User: The target is a DUF1801 domain-containing protein from Ideonella.

Target sequence: MRHAGRNKALVASWIDFLSPPLRELAESVRRQVRQAGPELAESIQWGKLVFSVDSLPVLALVPARGHLNLQMLQGAHWPAAVLAERPALGGARQWRLDPAAAVDPVLLEMVVSAALVQARERLDRSPPRRDEP

Starting minibinder: DSVFEFLYELFNYLAEADESGESDESVIAVILSAKEKLSGEGISSRMAKAFDRMLERFKRYLDE

Predicted complex (target, then binder):
């Protein structure tokens, strides 16, 4: 209980410290990510808002000066449809999100879905557990 | 910008403090100390309010 409450306080505070345009962008991205992947949990790690499934970090929202970056974790690849629209992402692990530009919700949903598929494949092979058999 | 980096380090500390079992009082004291340090360097009222909201949130969860 106390651990979960501290985590929620930390996430909410992390967003509050963003400048107003980045705060709006972060909240929009959070809503879309949670809608696309309701099983994802939020936490703060390394100054990032991290989205995890079963304690496996899969996406992160990374603040920078004047923009946010959406980062694929665990070596996950961008889906082909996203690369077709944004070829500059090829070879990159981060998608630059500017507050002045609308984030395409279809592309964002595809990114979340791809991250979840790749995470589930990894979890099915080697579930993260404290206790070894 | 130096404020940006300072906040990054603060949030990293707070996330790690939860894992390391730091007392809630220690965490509150660190947040207060961070606010005082940045206030001495001249923070905006928006930033000061964000610190106050953070303290309120942490105290609210501790008060159960």
């Amino acid at each position: 209980m106390r651990h979960a409450g501290r985590n929620k306080a930390l996430v909410a505070s992390w967003i509050d410290f963003l400048s107003p345009p980045l705060r709006e962008l972060a909240e929009s991205v959070r809503r879309q990510v949670r809608q696309a992947g309701p099983e994802l949990a939020e936490s703060i790690q390394w100054g990032k808002l991290v989205f995890s499934v079963d304690s496996l970090p899969v996406l992160a929202l990374v603040p920078a000066r004047g923009h946010l970056n959406l980062q694929m974790l665990q070596g996950a690849h961008w889906p082909a449809a996203v690369l077709a629209e944004r070829p500059a992402l090829g070879g990159a692990r981060q998608w630059r999100l500017d507050p002045a530009a609308a984030v395409d919700p279809v592309l964002l949903e595809m990114v979340v879905s791809a991250a979840l598929v790749q995470a589930r494949e990894r979890l099915d092979r080697s579930p993260p557990r404290r206790d070894e058999p | 910008d130096s404020v940006f980096e300072f906040l990054y380090e603060l949030f990293n500390y707070l996330a790690e403090a939860d894992e390391s079992g730091e007392s809630d009082e220690s965490v509150i004291a660190v947040i207060l100390s961070a606010k005082e340090k940045l206030s001495g360097e001249g923070i905006s009222s928006r930033m000061a309010k964000a610190f106050d909201r953070m303290l309120e949130r942490f105290k609210r969860y501790l008060d159960e």

Expert: All the structures and binding changes discussed here are computational predictions, not measurements.

User: The first variant is F51E, in the binder's third helix, where Phe51 rests against target Phe17. What happens?

Expert: Computed binding goes down sharply, and the binder cannot be placed reliably on the target. A charged carboxylate is probably costly to bury beside an aromatic ring. The starting sequence remains the working design.

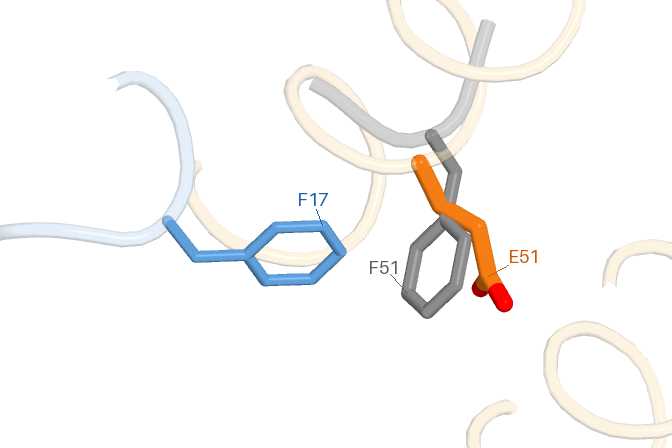
F51E beside target Phe17, with the old side chain in gray, the new one in orange and the target in blue. Each close-up shows one of several predicted models, with close polar atoms joined by dashes; only those that persist from model to model count as bonds in the text.

User: What about F51I with D1E? Binder Asp1, at the chain's tip, has no lasting target contact.

Expert: Predicted binding is essentially unchanged, so neither change is kept. Glu1 stays free, and Ile51 still meets target Phe17, although binder Met47 loses touch with that ring. Position 51 seems to need a nonpolar side chain, though not necessarily an aromatic one.

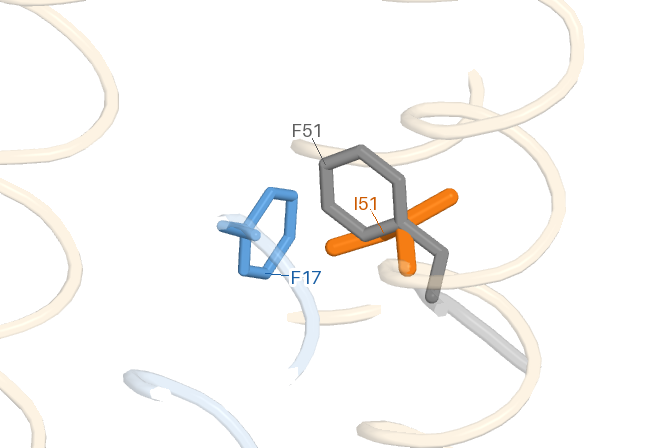
F51I next to target Phe17.

User: Next are D24N and A50S. In the second helix, binder Asp24 forms a salt bridge with target Arg6; in the third, Ala50 touches target Asp16 and Phe17.

Expert: This variant comes out ahead in the prediction and becomes the working design. Asn24 holds Arg6 through a hydrogen bond, while Ser50 stays against Phe17 and bonds to the backbone of Asp16. Adding a polar anchor with little extra bulk may help, but the two changes' contributions cannot be separated.

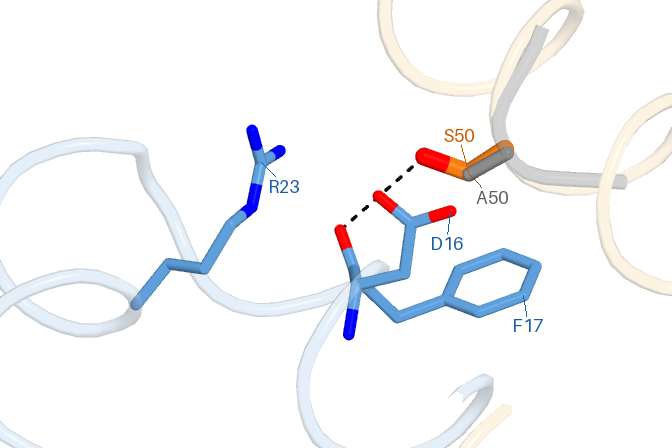
A50S with target Asp16, Phe17 and Arg23.

User: And E19Y with R46L? Binder Glu19 only grazes target Arg2. Binder Arg46 hydrogen-bonds to the target's Leu18 backbone and lies against Pro20, close to the like-charged Arg23.

Expert: The pair is predicted to weaken binding and is dropped. Tyr19 merely brushes target Met1. Leu46 keeps the Pro20 contact but has no side-chain donor for the backbone bond, a loss that may outweigh any relief from charge repulsion.

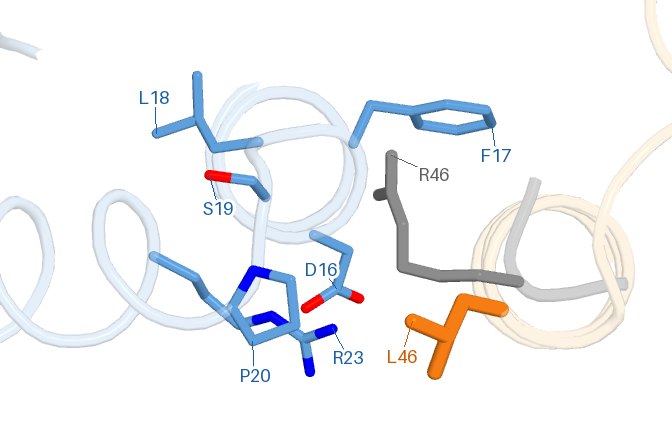
R46L alongside target Asp16 through Pro20, and Arg23.

User: How does N12A fare? Asn12, in the binder's first helix, touches target Trp46 and hydrogen-bonds to the backbone of Trp46 and Gly47.

Expert: Predicted binding is improved, and Ala12 joins the working design. It keeps the Trp46 contact without those bonds. Elsewhere, binder Tyr8 trades target Trp46 for Pro63, Phe4 reaches target Ala64, and Ala15 meets target Ile44. The small, helix-favoring alanine probably lets this helix settle more snugly.

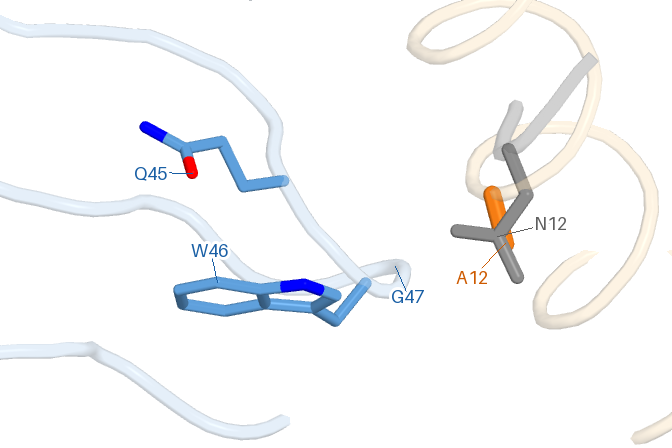
N12A near target Gly47, Trp46 and Gln45.

User: Now take A12T with M54H. Binder Ala12 sits against target Trp46, and Met54, in the third helix, against target Ser13 and Phe17.

Expert: The variant falls far behind in the prediction and is discarded. No dependable bound arrangement emerges. Branched threonine could crowd the first helix, and polar histidine could fit poorly beside Phe17; either or both may be responsible.

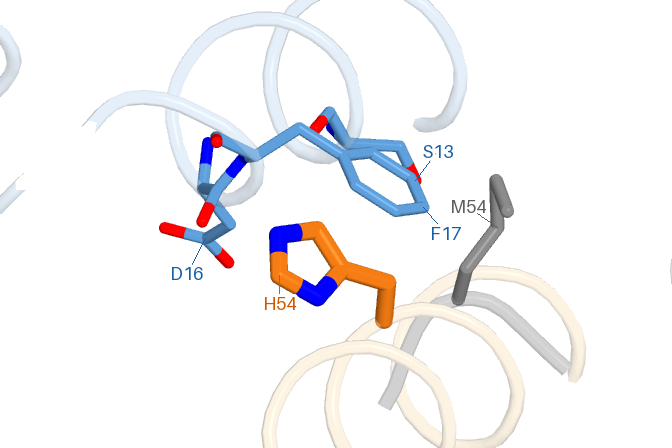
M54H with target Ser13, Asp16 and Phe17.

User: What does Y61H do? Near the binder's C-terminus, Tyr61 contacts target Gly5 and Ala9.

Expert: Computed binding stays about level, and Tyr61 is retained. His61 makes no persistent target contact, which suggests that this edge of the interface contributes little.

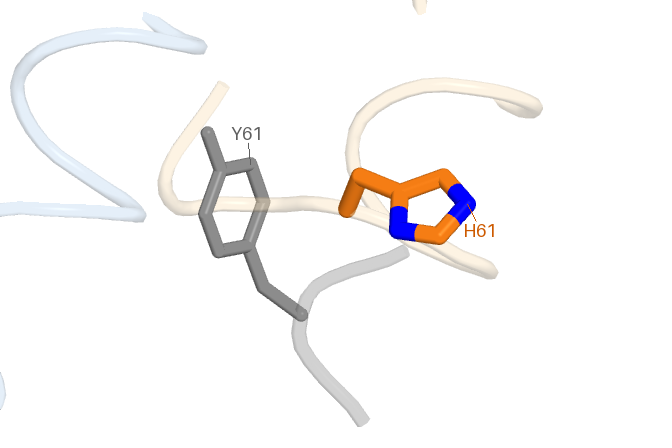
Y61H, with the old binder overlaid on the new pose and no target residue near enough to draw.

User: Consider E22Y and M54S. Glu22, in a binder loop, hydrogen-bonds through its backbone to target Arg6, while Met54 covers target Ser13 and Phe17.

Expert: Together they are predicted to impair binding severely, and both are left out. The binding geometry becomes uncertain. Serine would leave a gap where methionine lay, and tyrosine removes a negative charge near Arg6. Both variants that put a polar residue at 54 fare badly, though each carries a second change.

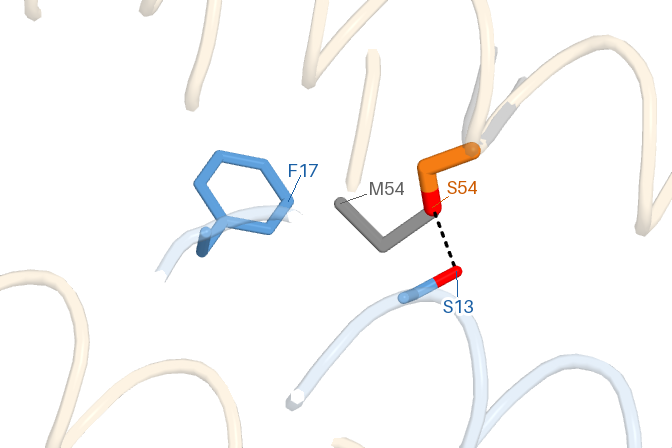
M54S facing target Ser13 and Phe17.

User: What of E19R with M47I? Binder Glu19 has no stable partner in the working design, and Met47, in the third helix, touches target Phe17.

Expert: Computed binding goes up, making this the working design. Arg19 lies against target Arg2, and Ile47 keeps the Phe17 contact. Binder Arg46 gains a hydrogen bond to the Phe17 backbone and a contact with target Ser19, while Tyr61 bonds to the target's Gly5 backbone. The stiffer isoleucine may seat the third helix better, though this variant alone cannot assign the credit.

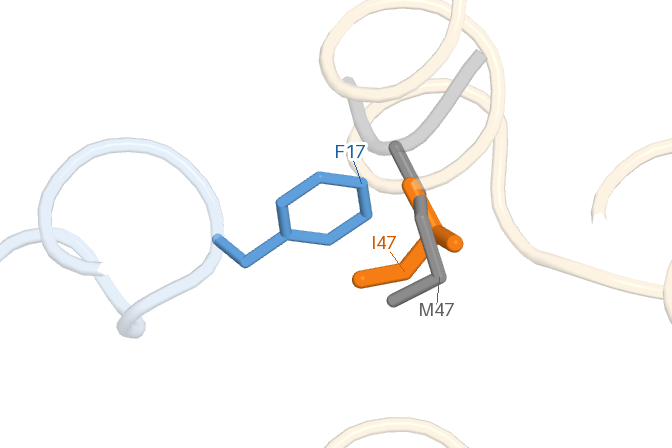
M47I against target Phe17.

User: Then N24Q and I47G? Binder Asn24 hydrogen-bonds to target Arg6, and Ile47 leans on target Phe17.

Expert: Predicted binding is greatly reduced, so the working design stands. Gln24 preserves the Arg6 bond, but Gly47 hardly reaches Phe17, and binder Arg46 loses its bond to that residue's backbone. Glycine is the likelier cause, since it both removes nonpolar surface and tends to loosen helices.

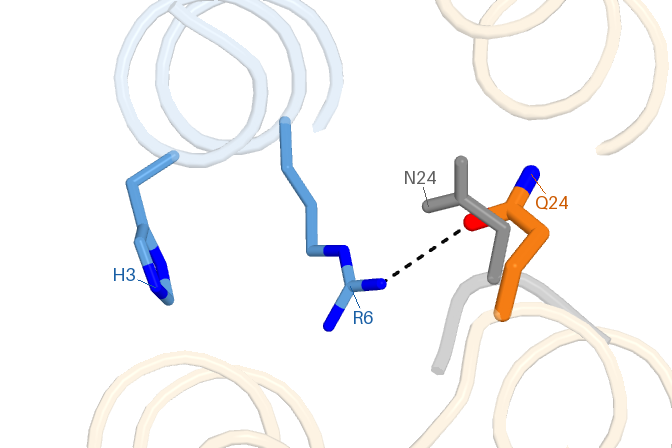
N24Q with target His3 and Arg6.

User: Suppose Y8T is combined with Y61H. Binder Tyr8 lies against target Pro63, and Tyr61 touches target Gly5 and bonds to its backbone.

Expert: That combination comes out behind in the prediction and is not adopted. Thr8 only skims target Gly47, His61 disengages, and binder Phe4 loses target Arg65. Since Y61H alone made little difference in an earlier design, suspicion falls on the lost pairing of Tyr8 and Pro63 rings.

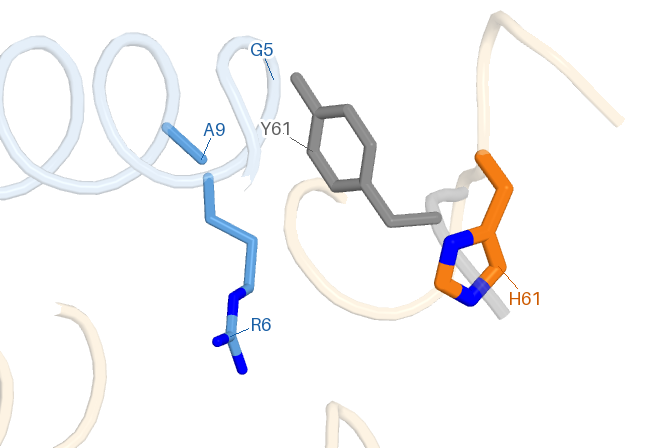
Y61H near target Gly5, Arg6 and Ala9.

User: How about G21V with R46H? Gly21, in a binder loop, lightly touches target Met1, Arg2 and Arg6. Arg46 bonds to the target backbone at Phe17 and Leu18 and lies along Ser19 and Pro20.

Expert: Computed binding drops steeply, and neither change is carried forward. His46 bonds to the backbone of target Asp16, Phe17 and Leu18 but gives up Ser19 and Pro20; Val21 just grazes Met1. The contacts do not readily explain so large a drop. Valine may strain a turn that relies on glycine's flexibility.

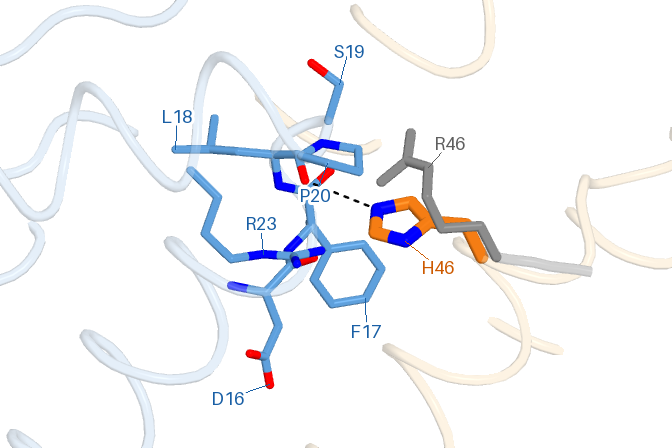
R46H beside target Asp16 through Pro20, and Arg23.

User: What happens with R19Q alone? Binder Arg19 rests against target Arg2.

Expert: Predicted binding is virtually unchanged, and Arg19 stays. Gln19 makes only a glancing contact with target Gln45, and binder Tyr61 loses its bond to target Gly5. Arginine itself therefore seems dispensable, so the earlier gain more likely came from Ile47 or from removing Glu19.

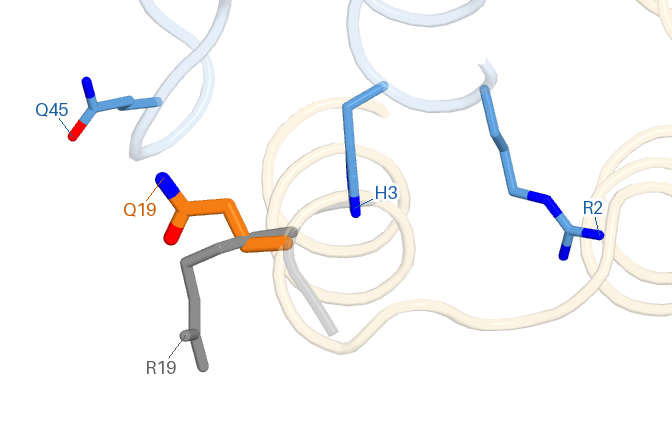
R19Q with target Arg2, His3 and Gln45.

User: And S50P? Binder Ser50 bonds to the target's Asp16 backbone and touches Phe17.

Expert: This change is predicted to weaken binding, so serine remains. Pro50 touches both residues without the hydrogen bond, and binder Arg46 loses its hold on target Leu18, Ser19 and Pro20. Proline probably distorts the helix, disturbing the turn before it.

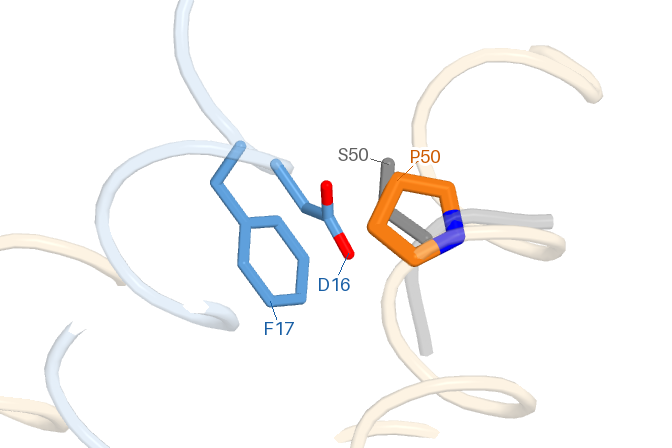
S50P next to target Asp16 and Phe17.

User: Next come L14W and G21T. Leu14, in the binder's first helix, contacts target Leu10, while Gly21 brushes target Met1, Arg2 and Arg6.

Expert: The variant comes out well behind in the prediction and is set aside. Trp14 spreads across target Arg6, Ala9 and Leu10, Thr21 loses contact, and the binder shifts. Its Phe4 moves from target Ala64 and Arg65 to Trp14 and Phe17 of the target, and its Tyr8 leaves target Pro63. The bulky tryptophan may force the move, although losing the loop glycine could also matter.

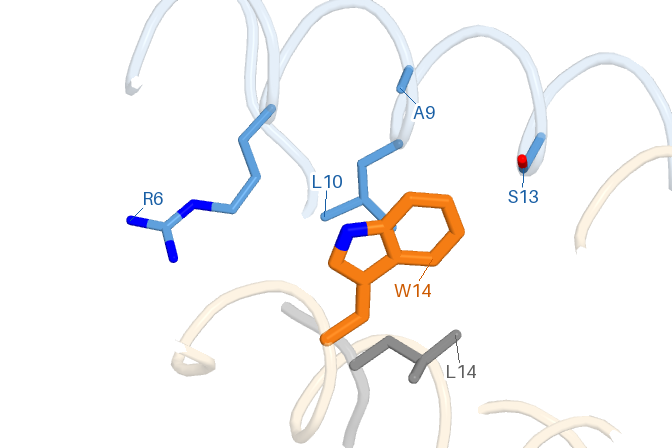
L14W among target Arg6, Ala9, Leu10 and Ser13.

User: What about F4L with F51L? Binder Phe4, early in the first helix, covers target Pro63, Ala64 and Arg65; Phe51 meets target Phe17.

Expert: Predicted binding is strongly reduced, and both phenylalanines stay. Leu51 still contacts Phe17, but Leu4 loses Pro63 and scarcely reaches the other two. Isoleucine was tolerated at 51, so the lost ring at 4 is a plausible cause, although leucine may fit position 51 differently.

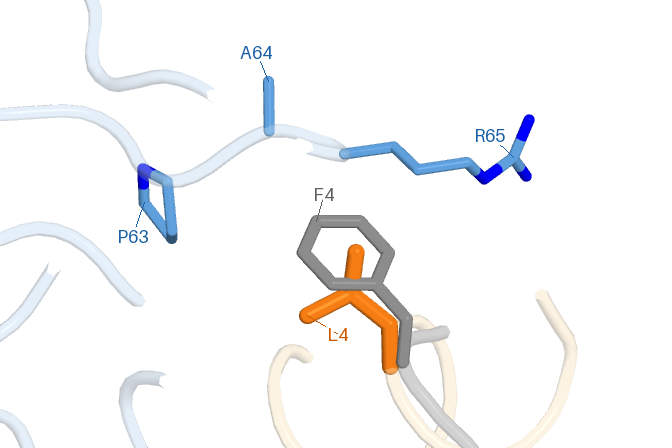
F4L near target Pro63, Ala64 and Arg65.

User: How does F58P do? In the binder's third helix, Phe58 sits against target Arg6, Ala9 and Leu10.

Expert: Computed binding goes down by a wide margin, so the change is dropped. Pro58 has no consistent target contact, and binder Phe4 and Asp18 lose target Arg65 and Leu10, respectively. Proline removes a broad nonpolar surface and probably disrupts the helix too.

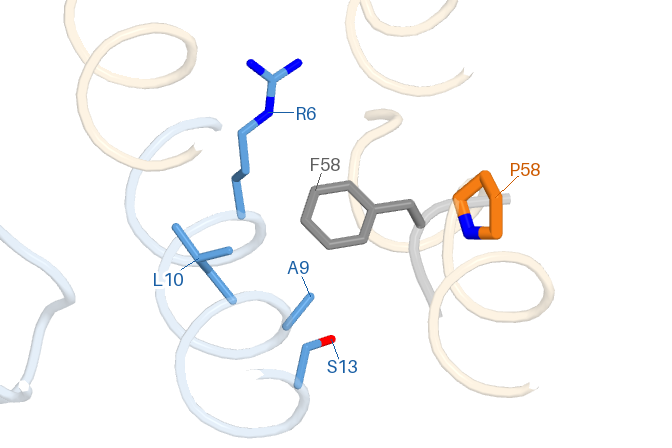
F58P opposite target Arg6, Ala9, Leu10 and Ser13.

User: And F4N with F58L? Binder Phe4 covers target Pro63 through Arg65, and Phe58 spans target Arg6, Ala9 and Leu10.

Expert: These are predicted to impair binding, leaving the working design as it is. Asn4 comes away from the target. Leu58 keeps Arg6 and Ala9, but both it and binder Phe11 lose Leu10. Reduced nonpolar coverage is the likely cost. The drop is milder than for F4L with F51L, so losing Phe4 may not fully explain that result.

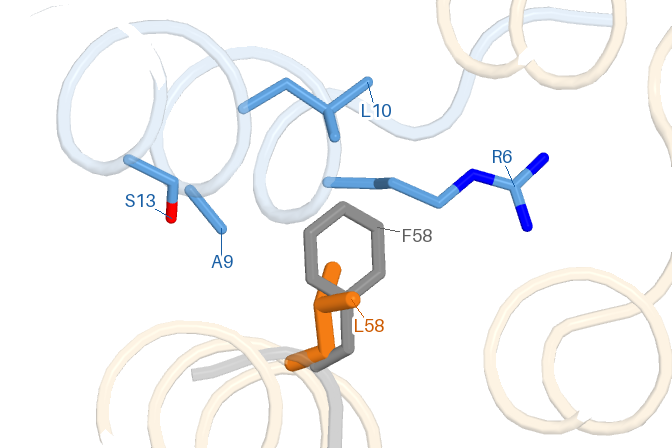
F58L with target Arg6, Ala9, Leu10 and Ser13.

User: Which design is best overall, and what does this target want from a binder?

Expert: The best carries N12A, E19R, D24N, M47I and A50S. It comes out far ahead of the start in the prediction, with a confidently modelled interface.

Final sequence: DSVFEFLYELFAYLAEADRSGESNESVIAVILSAKEKLSGEGISSRIAKSFDRMLERFKRYLDE

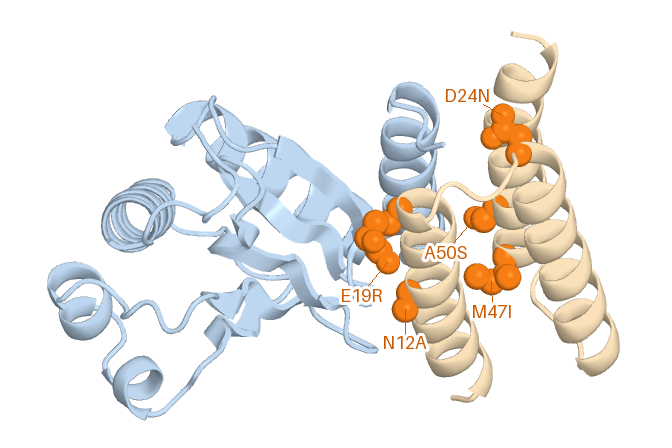
The final complex, with the target in pale blue, the binder in pale orange and side chains that differ from the start as orange spheres.

The predictions favor nonpolar coverage of the target helix bearing Leu10 and Phe17. Binder Leu7, Phe11, Ile47, Phe51 and Met54 surround Phe17, with isoleucine also tolerated at 51, while Phe11, Leu14 and Phe58 cover Leu10. Toward the target's loops, the favored design has aromatic rings at 4 and 8 against Pro63 and a small alanine at 12 against Trp46.

Polar side chains line this core. Binder Arg46 and Ser50 bond to the target backbone, Arg53 and Arg57 pair with target Asp16, and Asp18 and Asn24 engage target Arg6. Binder positions 1, 19 and 61 appear more forgiving.

The predictions disfavor a negative charge at 51 and proline at 50 or 58. With less certainty, because the changes came in pairs, they also argue against polar residues at 54, glycine at 47, extra bulk at 14, smaller side chains at 4 or 8, and replacing Gly21 or Arg46.